Engineer: The target is an unannotated protein from an Actinomycetes bacterium, possibly just one domain of it.

Target sequence: MLEKHYAPNCQVELVDSSQQALQRFDEISDQGLTAEIIDFQDDLEMYAKQLYARLRQADERKIHTVLAVMPSKGGLGDAIRDRLIKAAASN

Starting nanobody, numbered sequentially along the chain: EVQLVESGGGLVQPGGSLRLSCTASGMDITNQKSGWYRQAPGNQRELAATIDGGGNTRYADSVKGRFTISRDKNTVYLQMNSLKPEDTAVYYCHLRAWPSPHGVAGYWGQGTQVTVSS

Analyst: Every structure and binding effect here is predicted, and none is measured.

Engineer: The first trial pairs R96K and S100G in the binder's CDR3. How does it do?

Analyst: It scores below the starting design. Arg96 lies against the target's Leu22 and Phe25 and forms a salt bridge with Asp26, while Ser100 only grazes the target's Arg54. The variant has no reliable pose. Lysine keeps the charge but lacks arginine's flat, hydrogen-bonding tip, and glycine may loosen the loop, so either could be responsible.

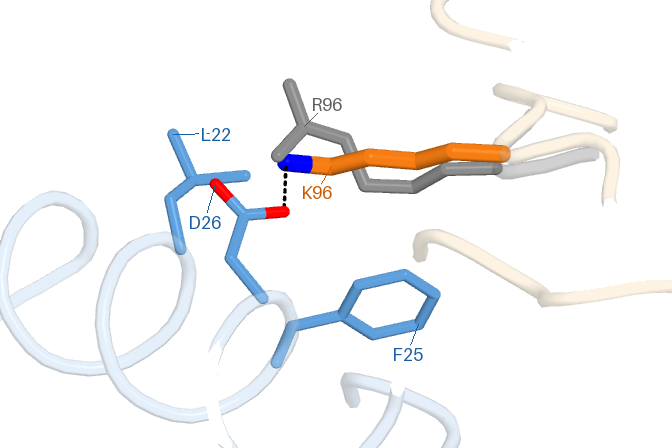
R96K beside target Leu22, Phe25 and Asp26, with the old side chain gray, the new one orange and target residues blue. Throughout, dashed lines are the polar contacts of just the one model drawn; the text goes by what most predictions agree on, which may be fewer bonds.

Engineer: What about H102Y, further along CDR3?

Analyst: Predicted affinity is about the same. Like histidine, tyrosine pairs its backbone with the target's Asp39 and rests on Phe40. It gives up another hydrogen bond to Asp39, but reaches Asp43, Met46 and Arg54. The exchange appears to even out, and His102 stays.

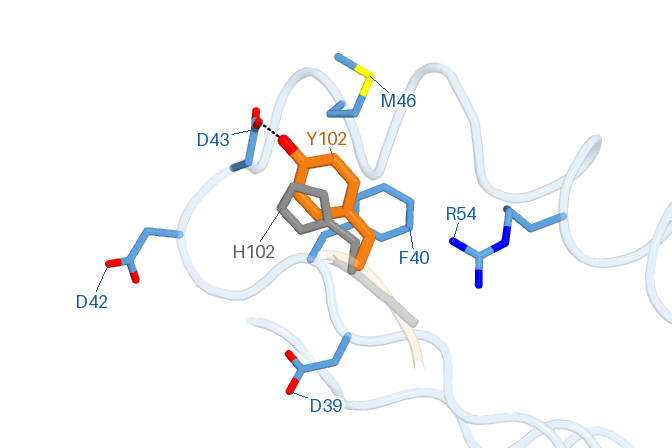
H102Y with target Asp39, Phe40, Asp42, Asp43, Met46 and Arg54.

Engineer: And R96W together with G106L, both in CDR3?

Analyst: That scores far below the starting design. Tryptophan cannot make Arg96's salt bridge, and leucine adds bulk where Gly106 skims the target's Phe25 and Ala35. With no dependable pose, I can't apportion the loss.

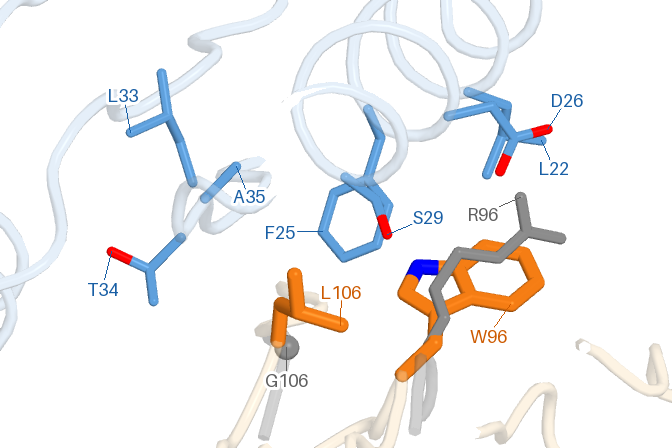
R96W and G106L near target Leu22, Phe25, Asp26 and Ala35.

Engineer: What does G106E do alone?

Analyst: Predicted affinity is far lower, and again the pose is uncertain. Glycine probably lets the loop lie close to the target's Phe25 and Ala35, leaving little room for a large side chain, charged or not.

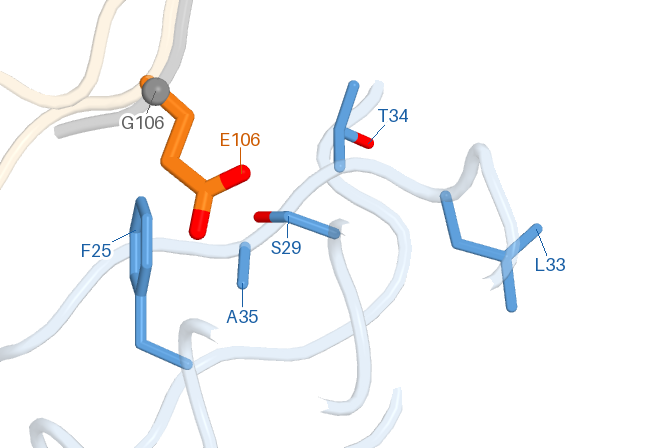
G106E laid onto the earlier design's pose, near target Phe25, Ser29 and Ala35.

Engineer: Next come S100T and V104G, also in CDR3.

Analyst: The pair scores level with the starting design and is not kept. Thr100 brushes the target's Arg54 just as serine does. Gly104 loses valine's packing on the target's Leu22, Phe25 and Ile37, but retains the backbone hydrogen bond to Ile37. The binder's Trp98 now settles against Ile37, which may compensate.

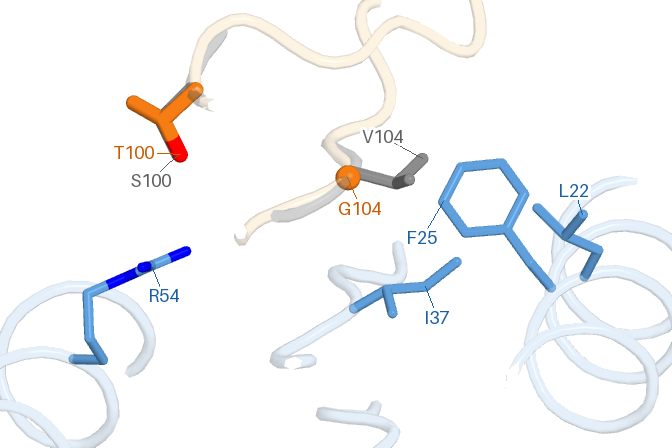
V104G and S100T with target Leu22, Phe25, Ile37 and Arg54.

Engineer: How about the neighbouring mutation G103M?

Analyst: It scores far above the starting design and becomes the best design so far. Gly103 hardly meets the target's Ile37, whereas methionine lies against Glu36 on the same strand. It plausibly covers bare surface, and replacing glycine may also steady the backbone between the hydrogen-bonded positions 102 and 104.

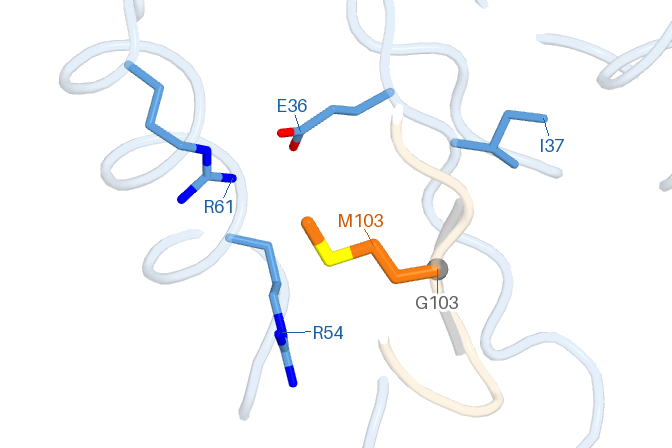
G103M with target Glu36, Ile37, Arg54 and Arg61.

Engineer: With Met103 in place, what does H102Y do?

Analyst: Predicted affinity is again essentially unchanged, so histidine remains. His102 now hydrogen-bonds to the target's Asp42. Tyrosine bonds to Asp43 instead and touches Met46, while holding on to Asp39 and Phe40. Either polar ring seems to suit this acidic loop.

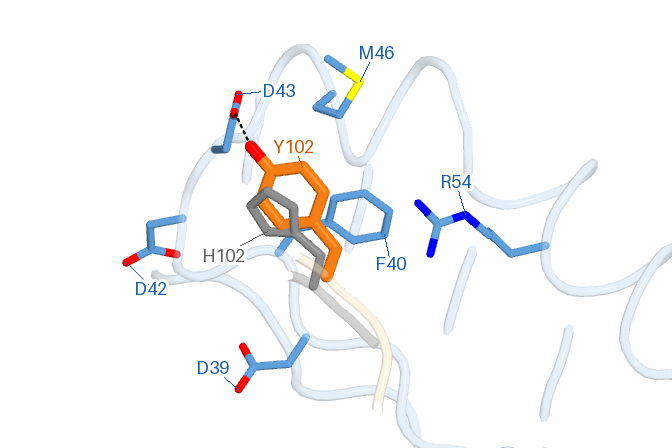
H102Y with target Asp39, Phe40, Asp42, Asp43 and Met46.

Engineer: And H102K at the same position?

Analyst: Lysine scores below the best design so far. It turns the hydrogen bond with the target's Asp42 into a salt bridge and keeps the backbone bond and the Phe40 contact, but no longer packs against Asp39. I infer that a ring's shape matters more here than a charge pair.

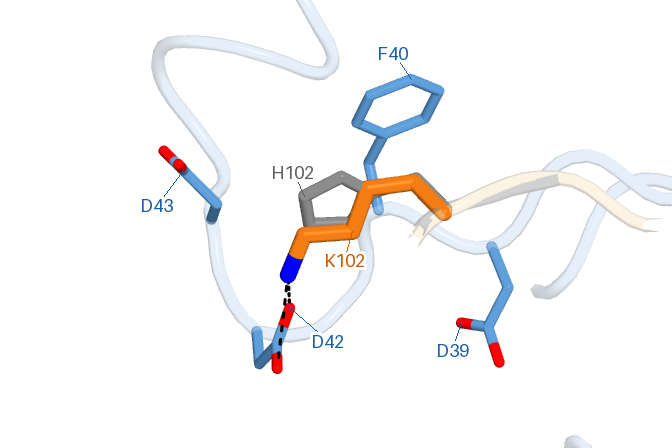
H102K with target Asp39, Phe40, Asp42 and Asp43.

Engineer: What happens with V104I?

Analyst: Predicted affinity is lower. Isoleucine preserves the backbone bond to the target's Ile37 and the packing on Leu22 and Ile37, but loses Phe25. Since the variant with glycine held level, the site may tolerate less bulk more readily than extra bulk.

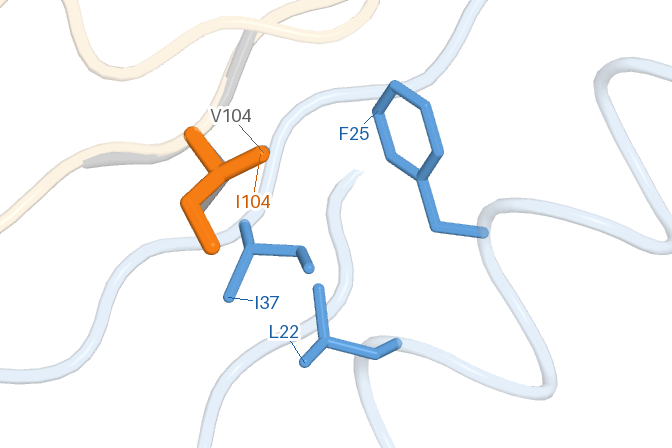
V104I with target Leu22, Phe25 and Ile37.

Engineer: How does H94F fare, at the base of CDR3?

Analyst: It scores below the best design so far. Phenylalanine keeps histidine's contact with the target's Phe25 and adds Ser29, while the binder's His102 loses its hydrogen bond to Asp42. A ring that cannot hydrogen-bond may suit the polar Ser29 poorly, though the contacts don't settle the cause.

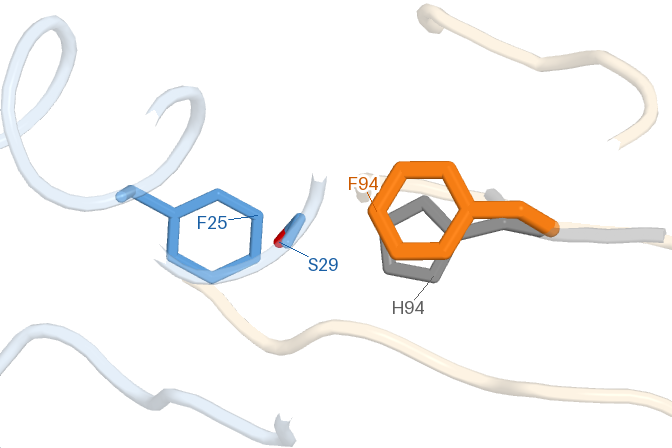
H94F with target Phe25 and Ser29.

Engineer: The next trial combines M103L and A105M in CDR3.

Analyst: Predicted affinity is higher, and both mutations join the best design so far. Leu103 leaves the target's Glu36 to nestle against Ile38, Phe40 and Arg54, a more hydrophobic setting. Met105 takes over Glu36, which alanine only skirts. Together they seem to cover more of the strand, but neither can be credited alone.

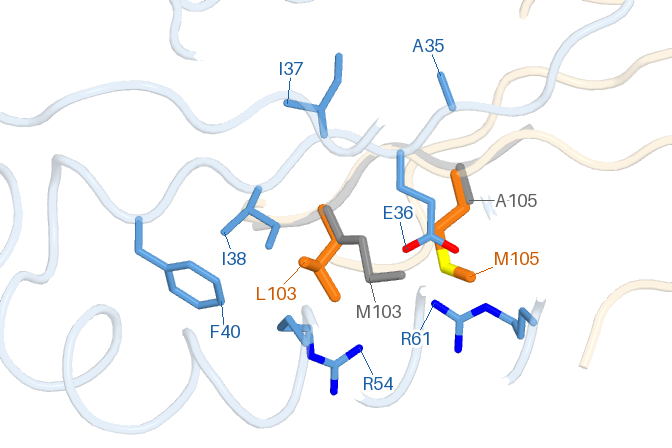
M103L and A105M with target Glu36, Ile38, Phe40 and Arg54.

Engineer: Back at position 94, what about H94D?

Analyst: This scores far below the best design so far. Aspartate loses the packing on the target's Phe25 and scarcely reaches Ser29, although the binder's Trp108 picks up Thr34. It also brings negative charge toward a helix carrying Asp26 and Asp30. Histidine may beat both replacements because it offers a ring and polarity together.

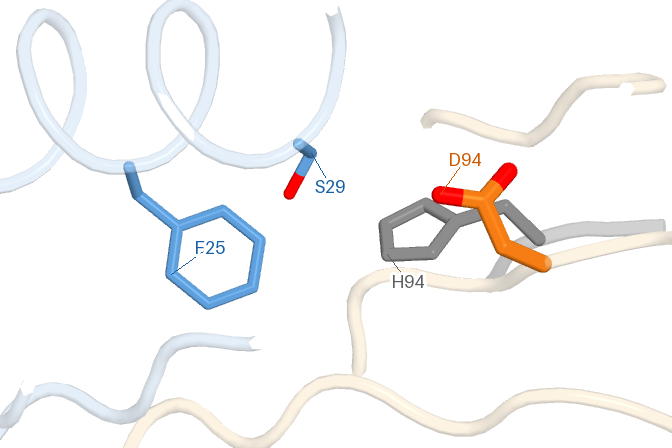
H94D with target Phe25 and Ser29.

Engineer: And R58N in CDR2, combined with L103G?

Analyst: Predicted affinity is far lower. Asn58 makes no lasting contact in place of arginine's salt bridge with the target's Asp30. Gly103 gives up leucine's packing and merely brushes Ile37 and Arg54. Met105 gains the target's Arg61, evidently too little to compensate. The loss fits the earlier benefit of filling position 103, but Arg58's share cannot be separated.

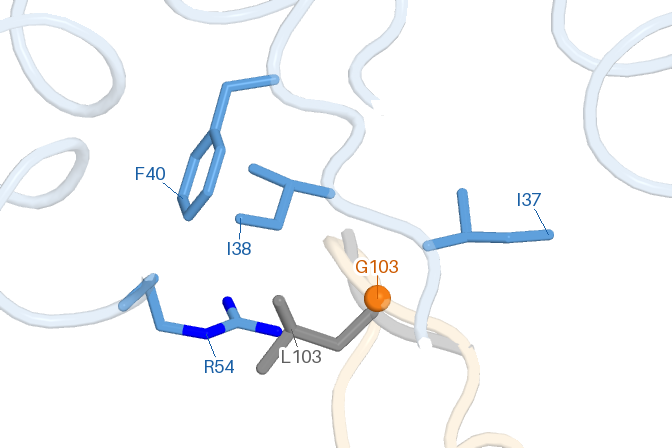
L103G with target Ile37, Ile38, Phe40 and Arg54.

Engineer: What does P99I do in CDR3?

Analyst: It scores above the best design so far and is carried forward. Neither proline nor isoleucine makes steady contact with the target, so the effect is probably indirect. The binder's Met105 now reaches the target's Arg61, suggesting that the loop settles differently without proline's constraint.

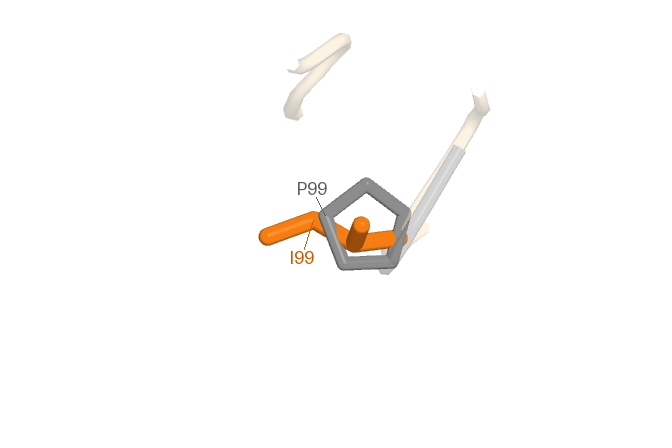
P99I, with no target residue close enough to be drawn.

Engineer: How about M105L?

Analyst: The two designs score about equally, and Met105 stays. Leucine still lies on the target's Glu36 but falls short of Arg61. That contact therefore seems minor, and is unlikely to explain the gain from P99I by itself.

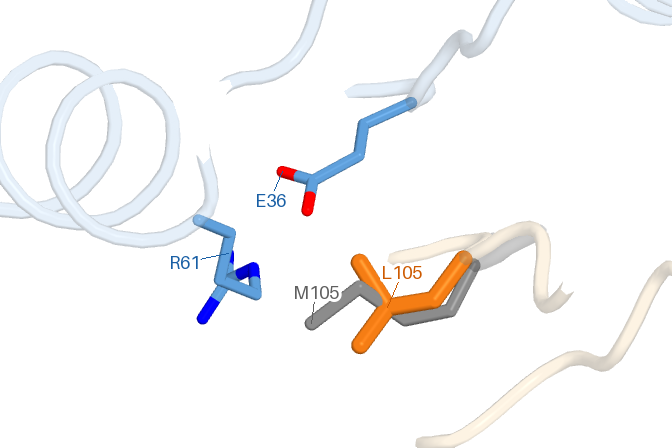
M105L with target Glu36 and Arg61.

Engineer: And R96Q?

Analyst: Predicted affinity is lower, so Arg96 stays. Glutamine still touches the target's Phe25, but loses Leu22 and makes a neutral hydrogen bond to Asp26 instead of a salt bridge. Arginine's reach and charged, flat tip probably both help, consistent with the losses in the paired trials containing lysine or tryptophan.

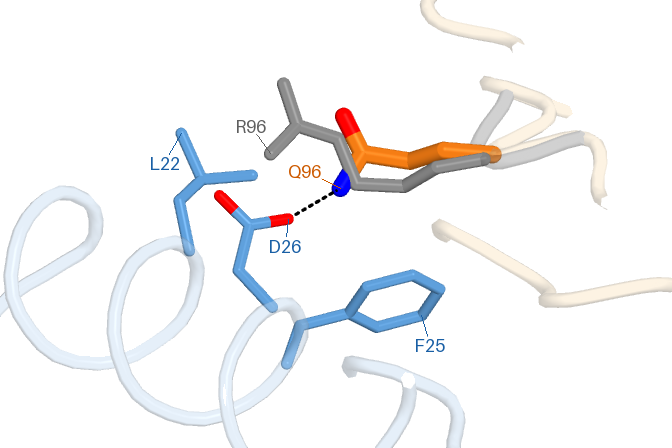
R96Q with target Leu22, Phe25 and Asp26.

Engineer: Which design is best overall?

Analyst: The one carrying P99I, G103L and A105M. It scores far above the starting design, and its predicted interface is confident.

Final sequence: EVQLVESGGGLVQPGGSLRLSCTASGMDITNQKSGWYRQAPGNQRELAATIDGGGNTRYADSVKGRFTISRDKNTVYLQMNSLKPEDTAVYYCHLRAWISPHLVMGYWGQGTQVTVSS

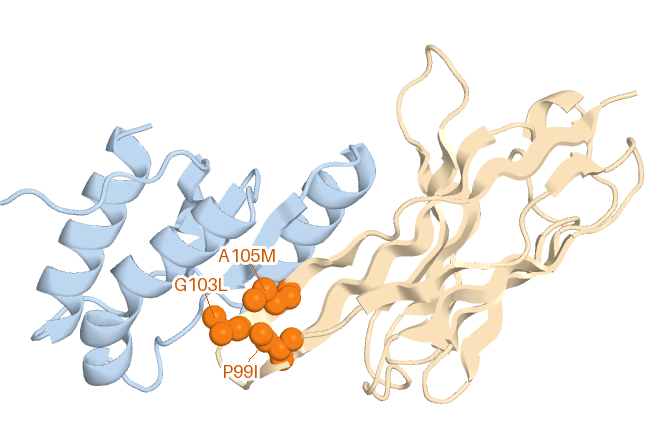
The whole final complex, with the target pale blue, the binder pale orange and side chains that differ from the start as orange spheres.

Engineer: What does this target want from a binder?

Analyst: The predictions favor positive side chains facing its acidic helix: the binder's Lys33 and Arg96 at Asp26, and Arg58 at Asp30, though only Arg96 is varied alone. The binder's His94 supplies a polar ring beside the target's Phe25 and Ser29. Framework residues Tyr37, Arg45 and Trp108, never varied, meet the helix end and the adjoining loop.

Along the target's strand and the loop after it, they favor backbone hydrogen bonds from binder positions 102 and 104 to Asp39 and Ile37. The preferred side chains are histidine or tyrosine at 102, a hydrophobic one such as leucine at 103, nothing larger than valine at 104, and methionine or leucine at 105. Isoleucine is favored over proline at 99, away from the interface.

They weigh against bulk at 106, glycine at 103, lysine at 102, aspartate or phenylalanine at 94, and giving up arginine at 96.